# Editing a nanobody against a protein-glutamate methylesterase

The target is a protein-glutamate methylesterase/protein-glutamine glutaminase, or possibly one domain of it.

Target sequence: MSLINMIFIVDDDPIHQQIARIMIERQGISTNIHVFSDAQDVLDHIRHHAEKVDSLPDLILLDLNMPVMDGWEFLDEYTAFYQDLPKRIRIFVLTSSIDEKDKERVRNYGFVSGYLTKPLSKDIIAHLS

Starting nanobody: QVQLVESGGGLVQAGGSLRLSCAASGRDSSNLYMGWFRQAPGKEREIVGAITYPRDRTYYADSVRGRVTISRDYAQNTVYLQMNSLKPEDTAVYYCAAIPASERRSIRRLEYFDYWGQGTQVTVSS

Here is the predicted structure of the unmutated complex.
């Protein structure tokens, strides 16, 4: 039985996307996984479905380093509207960055639930549920 | 060392079209995100649009959306900016710029572009 109804993976790297999907599926925490290569598409999706709780994700795994809209730009835009949504979406940064400045900067976003370093592991996935 | 050379600038009447070219050369010049920026007299340099590598995903600033297209010719190692329906407000020096794709930095932030061309003047008359 799935513990999380809907998960968004936001990462421009198709290999990282597939690794994350496989690890989540193998651990059984969700079978409803949506993958986005462009963070703007995630913002557009959430805005379009803002009154439809079942169409919104329960969890977003967000990479920081992306070429078209990076994770920081996503977090800044999300700051402006997340309080108007009909449910709290849990956002975890999932990134290859081990820079302590990046960890500290993420703390400025009160709606972010955590900072996770790639690759996803069984222990990390247990943390999500 | 990456070198960028713009060409195709000139004088064009309002409503007209112009295509700018940016040829990349030098060591490590094959795997680049590439962008177009412009600077009008007395204004700060601003993004026009950019294209990633290797998937060729594009971003366009709102002020030009629908009127410009960025494309890449891998054989010539050249990026083009096709501009249509030009307005006097589009008058500026246009600069080509690049980020090494390995850095995976956002193409929307001017401060991330490491390499810059000399610029080419575009003048749109009324």
């Amino acid at each position: 039985m799935s513990l999380i109804n809907m998960i968004f993976i936001v990462d421009d790297d198709p290999i990282h996307q597939q690794i994350a999907r496989i690890m989540i599926e193998r651990q059984g925490i969700s079978t409803n996984i949506h993958v986005f290569s462009d963070a703007q598409d995630v913002l557009d999706h959430i805005r379009h479905h803002a009154e439809k709780v079942d169409s919104l994700p329960d969890l977003i795994l967000l990479d920081l380093n992306m070429p078209v809209m990076d994770g920081w730009e996503f977090l800044d835009e999300y700051t402006a509207f997340y309080q108007d949504l009909p449910k709290r979406i849990r956002i975890f940064v999932l990134t290859s960055s081990i820079d302590e400045k990046d960890k500290e900067r993420v703390r400025n976003y009160g709606f972010v639930s955590g900072y996770l370093t790639k690759p996803l592991s069984k222990d990390i996935i247990a943390h999500l549920s | 060392q990456v070198q960028l050379v713009e060409s195709g600038g000139g004088l064009v009447q309002a409503g007209g079209s112009l295509r700018l070219s940016c040829a990349a050369s030098g060591r490590d010049s094959s795997n680049l995100y590439m962008g177009w920026f412009r600077q009008a007299p007395g204004k700060e340099r601003e993004i026009v649009g950019a294209i990633t590598y290797p998937r060729d995903r594009t971003y366009y600033a709102d002020s030009v959306r629908g009127r410009v297209t960025i494309s890449r010719d891998y054989a010539q190692n050249t990026v083009y900016l096709q501009m249509n329906s030009l307005k006097p407000e589009d008058t500026a020096v246009y600069y080509c710029a690049a980020i090494p794709a390995s850095e995976r930095r956002s193409i929307r932030r001017l401060e991330y572009f490491d390499y810059w061309g000399q610029g080419t003047q575009v003048t749109v008359s009324s």

The site centres on a target loop running from Asn65 through Met66, Pro67, Val68 and Met69 to Asp70, with acidic Asp12 and Glu73 nearby. The nanobody meets it mainly through CDR3, with help from CDR1 and CDR2. Residues are numbered sequentially along each chain, not by an antibody scheme.

Every structure and change in binding here is a computational prediction, not an observation. Each mutant is compared with the reference, the best design so far, and all edits are to the nanobody.

1. Arg57Ser in CDR2 and Arg104Lys in CDR3 together come out ahead in the prediction. Arg57 hydrogen-bonds to the target's Ser37 backbone and rests on Val68, which serine only grazes. Arg104 forms salt bridges with the target's Asp11, Asp12 and Asp63 and bonds to the Asn65 backbone, but sits near the like-charged Lys118. Lysine keeps just the Asp12 bridge. Easing that repulsion may help, though neither edit is tested alone. Both carry forward.

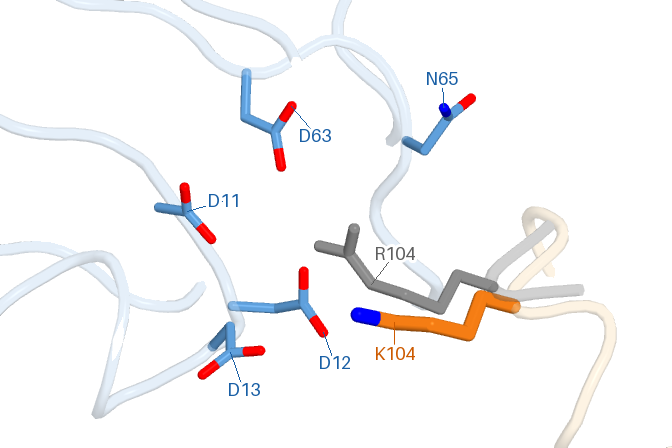
Arg104Lys near the target's Asp11, Asp12, Asp63 and Asn65, with the old side chain gray, the new one orange and target residues blue. Here and below, any dashes link polar atoms that lie close in one sampled model; only those that persist from model to model count as bonds in the text.

2. Tyr112Arg in CDR3 is far inferior by the score. The tyrosine only brushes the target's Asp70, and the mutant has no reliable pose. So slight a contact does not explain the loss; perhaps the ring supports the shape of CDR3.

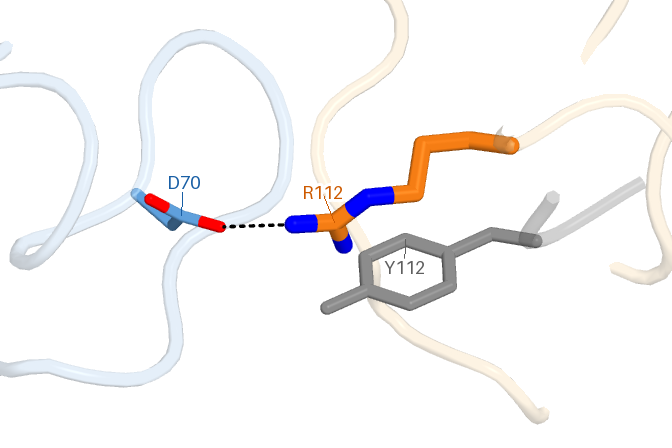
Tyr112Arg beside the target's Asp70.

3. With Arg108Lys in CDR3, the design falls far behind in the prediction. Arginine lies against the target's Val68, Met69 and Glu73, whereas the lysine version cannot be placed with confidence. The charge is unchanged, which suggests that arginine's reach and flat guanidinium group matter.

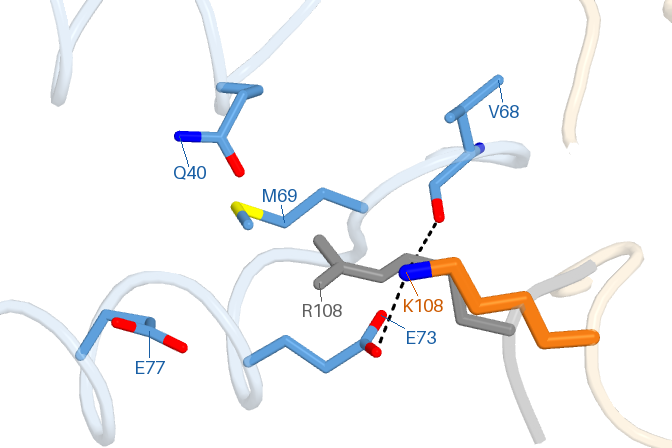
Arg108Lys among the target's Gln40, Val68, Met69, Glu73 and Glu77.

4. Pairing Tyr33Val in CDR1 with Thr58Leu in CDR2 gives a much inferior score. Tyr33 sits against the target's Pro67, while Thr58 scarcely reaches Val68. No dependable pose emerges. Aromatic rings stack well on proline, so losing the ring is a plausible cause, although either edit could be responsible.

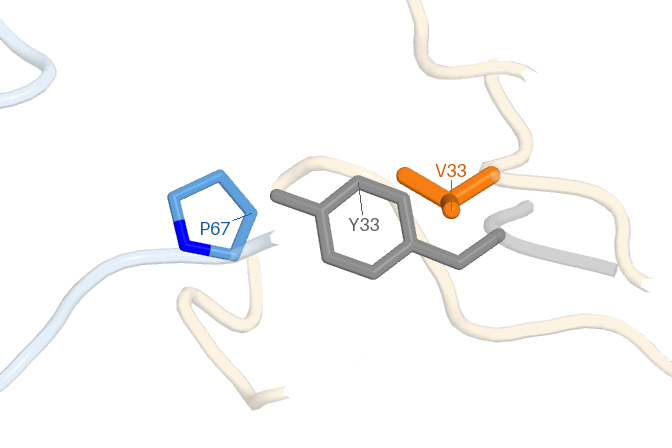
Tyr33Val next to the target's Pro67.

5. Tyr33Ile with Thr58Ile comes out well behind in the prediction, and its placement is uncertain. The same contacts with the target's Pro67 and Val68 are at stake. A branched hydrophobic side chain may be a poor substitute for the ring, but position 58 again changes alongside it.

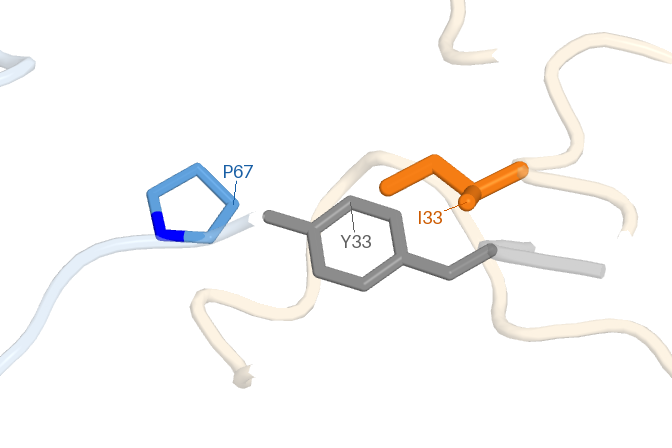
Tyr33Ile next to the target's Pro67.

6. On its own, Lys104Asn is superior by the score. The salt bridge to the target's Asp12 becomes a hydrogen bond to the same residue. A positive charge is apparently unnecessary here, and a short amide may meet the aspartate with less flexibility to give up. Asn104 joins the reference.

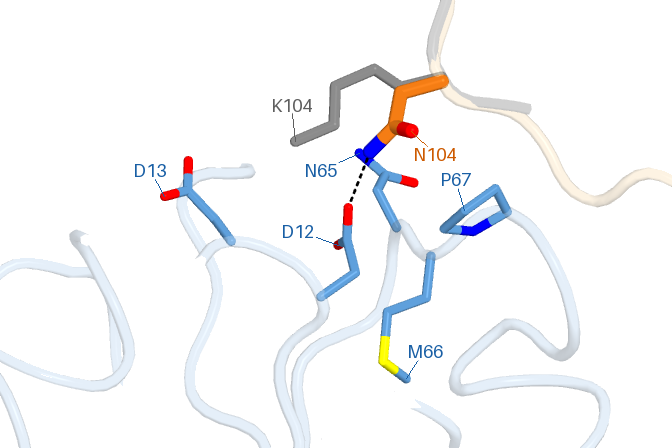
Lys104Asn near the target's Asp12, Asp13, Asn65 and Pro67.

7. Phe113Tyr in CDR3 finishes about level in the prediction. Neither ring makes lasting contact with the target, so the added hydroxyl has no evident partner there. Elsewhere, the nanobody's Arg108 stops resting on the target's Val68. The reference keeps phenylalanine.

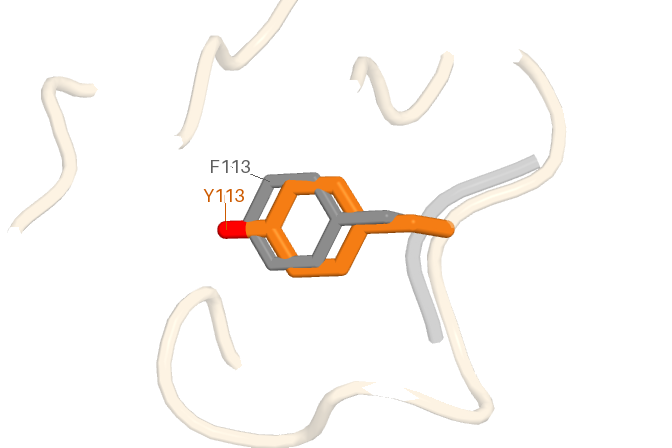
Phe113Tyr, with no target residue close enough to draw.

8. The CDR3 pair Asn104Tyr and Arg105Asn is markedly inferior by the score. In the reference, Asn104 bonds to the target's Asp12 and the nanobody's Arg105 skims Met66 and Pro67. The mutant's pose is unresolved. Tyrosine may be too bulky beside Asp12, or the loss of charge at 105 may hurt.

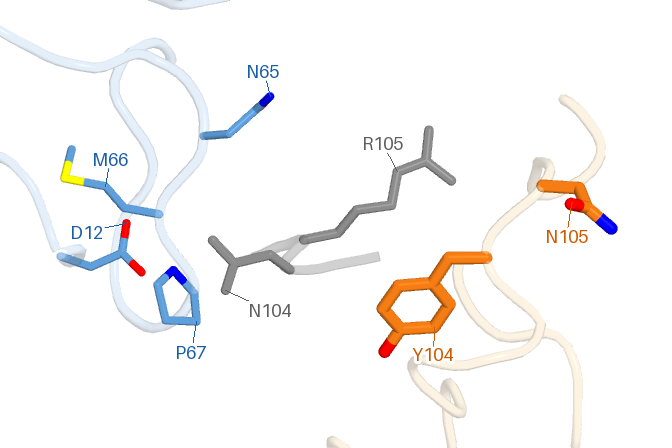
Asn104Tyr and Arg105Asn laid onto the reference pose, near the target's Asp12, Asn65, Met66 and Pro67.

9. Combining Arg105Lys and Tyr112Phe puts the design ahead in the prediction. Lysine lightly touches the target's Met66 and Pro67, as arginine does, and also Asn65. Phenylalanine grazes Asp70 just like tyrosine. The charge and the ring both survive, but these faint contacts do not explain the gain or say which edit provides it. Both are kept.

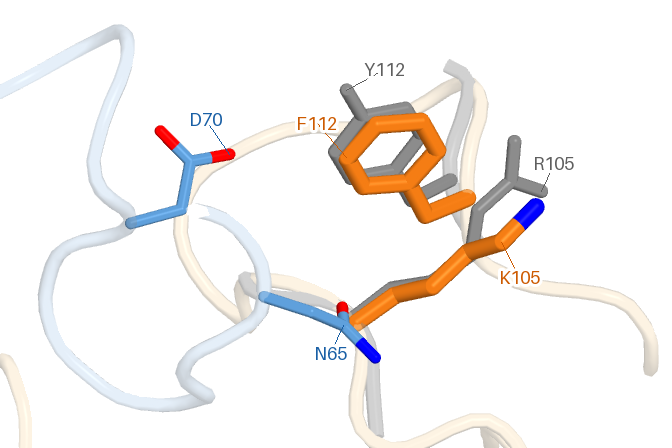
Arg105Lys and Tyr112Phe with the target's Asn65 and Asp70.

10. Ser57Val plus Lys105Glu lands far behind in the prediction. Ser57 and Lys105 make only glancing contacts, with the target's Val68 and with Asn65 to Pro67 respectively, yet the mutant finds no convincing pose. Reversing a charge near an acidic surface could cause repulsion, though valine may contribute too.

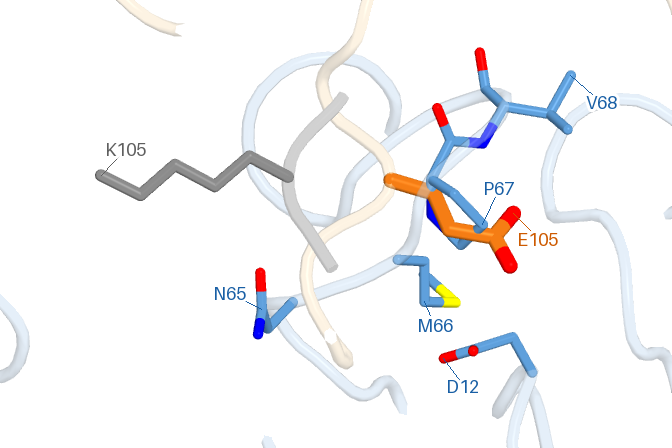
Lys105Glu laid onto the reference pose, near the target's Asp12 and Asn65 to Val68.

11. By the score, Tyr33Ser with Glu103Asp in CDR3 is greatly inferior. Serine loses tyrosine's contact with the target's Pro67, and the shorter aspartate loses glutamate's light touch on Asn65. The nanobody's Ser106 gains a hydrogen bond to the Val68 backbone, but Asn104 lets go of Asp12 and Arg108 leaves Glu73. This fits a role for Tyr33 in seating the interface, without isolating it.

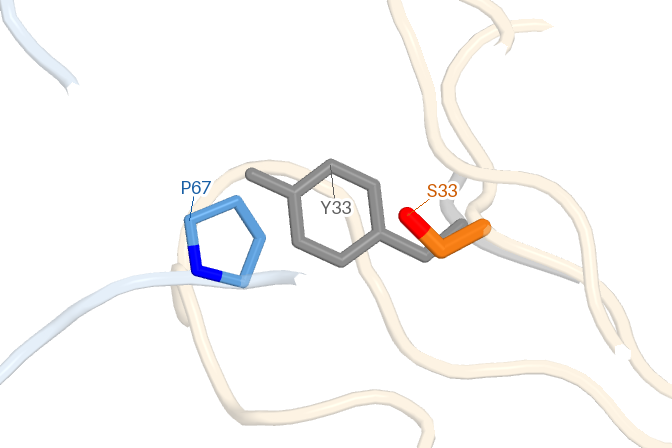
Tyr33Ser next to the target's Pro67.

12. Ile107Asn and Arg108Lys, both in CDR3, come out a long way behind in the prediction. Ile107 makes a backbone-to-backbone hydrogen bond with the target's Pro67 and nestles against Val68. Arg108 bonds to the Val68 backbone and lies on Met69 and Glu73. The mutant has no trustworthy pose. Lys108 is already costly alone, so the effect of asparagine is unknown.

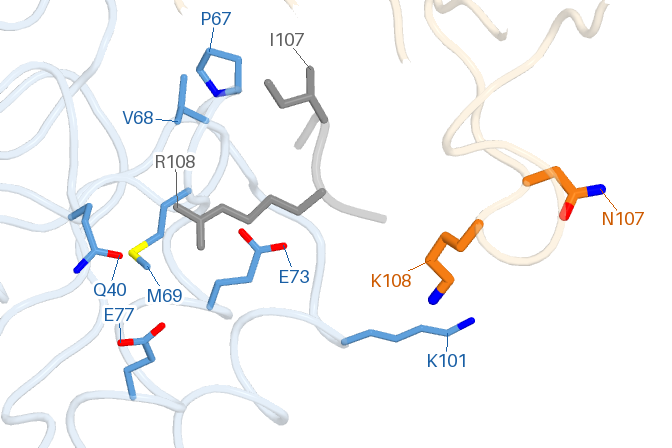
Ile107Asn and Arg108Lys laid onto the reference pose, near the target's Pro67, Val68, Met69 and Glu73.

13. The score makes Lys105Val with Ile107Phe far inferior, and no clear binding position emerges. Valine removes a positive charge beside the target's Asn65 to Pro67. Phenylalanine keeps 107 hydrophobic, but its bulk at Val68 might disturb the backbone bond to Pro67. Either could account for the drop.

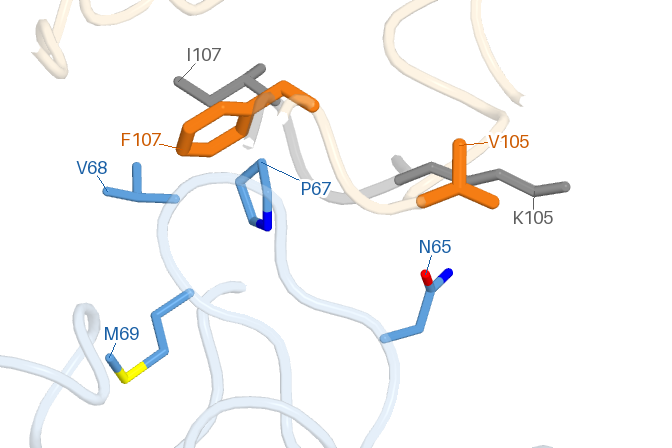
Lys105Val and Ile107Phe laid onto the reference pose, near the target's Asn65, Pro67, Val68 and Met69.

14. Ser106Gly in CDR3, together with Arg108Tyr, ends up far behind in the prediction. Ser106 rests on the target's Asp70 and hydrogen-bonds to Glu73, using a side chain that glycine lacks. Tyrosine probably cannot reproduce arginine's fit along Val68, Met69 and Glu73. The mutant is not confidently placed.

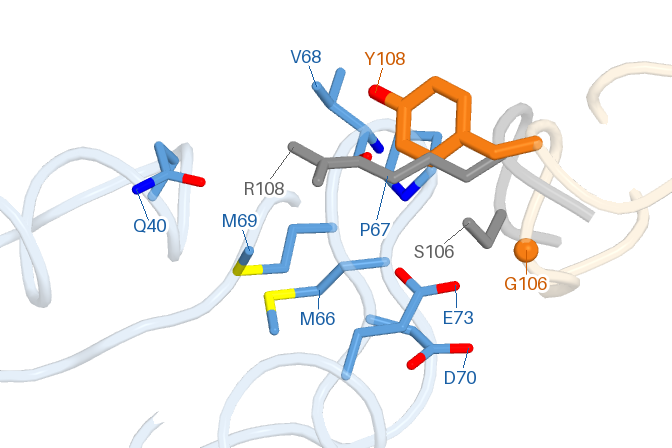
Ser106Gly and Arg108Tyr laid onto the reference pose, near the target's Val68, Met69, Asp70 and Glu73.

15. Ser106Trp with Arg108Leu is heavily inferior by the score, again with an uncertain pose. Tryptophan may crowd the space serine occupies by the target's Asp70 and Glu73, while leucine has no side-chain donor for the Val68 backbone. Their separate effects remain unknown.

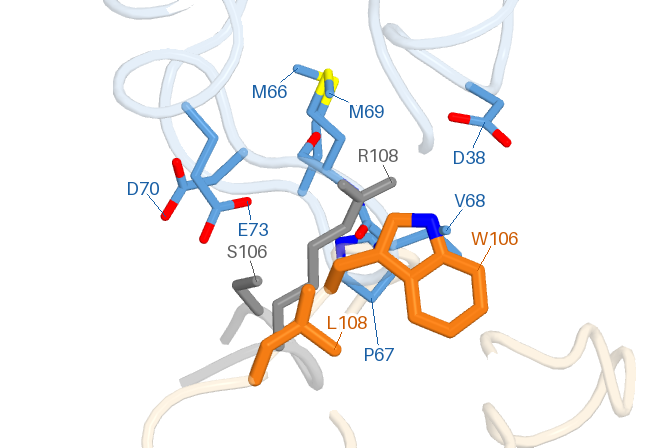
Ser106Trp and Arg108Leu laid onto the reference pose, near the target's Val68, Met69, Asp70 and Glu73.

The best design is mutant 9, which differs from the start by Arg57Ser, Arg104Asn, Arg105Lys and Tyr112Phe. It comes out far ahead of the start in the prediction, with moderate confidence in its modelled interface.

Final nanobody: QVQLVESGGGLVQAGGSLRLSCAASGRDSSNLYMGWFRQAPGKEREIVGAITYPRDSTYYADSVRGRVTISRDYAQNTVYLQMNSLKPEDTAVYYCAAIPASENKSIRRLEFFDYWGQGTQVTVSS

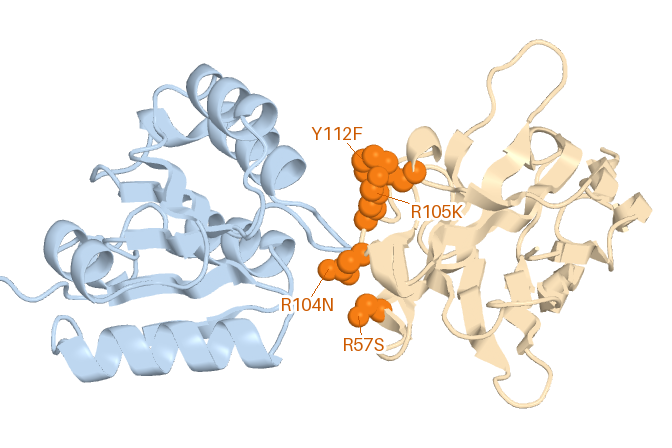
The final complex, with the target pale blue, the nanobody pale orange and side chains that differ from the start as orange spheres.

Against this target, the predictions favor a CDR3 that follows the central loop and offers hydrogen-bond donors to the surrounding acids. On the nanobody, that means a small hydroxyl at 106 for Glu73, isoleucine at 107 against Val68, and arginine at 108 along Val68, Met69 and Glu73. Arg109, never edited, forms salt bridges with Asp70 and Glu73 despite lying near the target's own Arg105.

At Asp12, the predictions favor a compact amide at nanobody position 104, which in the final design also bonds to the target's Asn65 backbone. The nanobody's unedited Arg55 bonds to the Asp12 backbone, while its Tyr33 and Thr52 cover Pro67.

They weigh most clearly against lysine at nanobody position 108 and arginine at 112, where either tyrosine or phenylalanine is tolerated. On the weaker evidence of paired edits, they also discourage removing the ring at 33, putting a large aromatic at 104, 106 or 107, and giving up the positive charge at 105.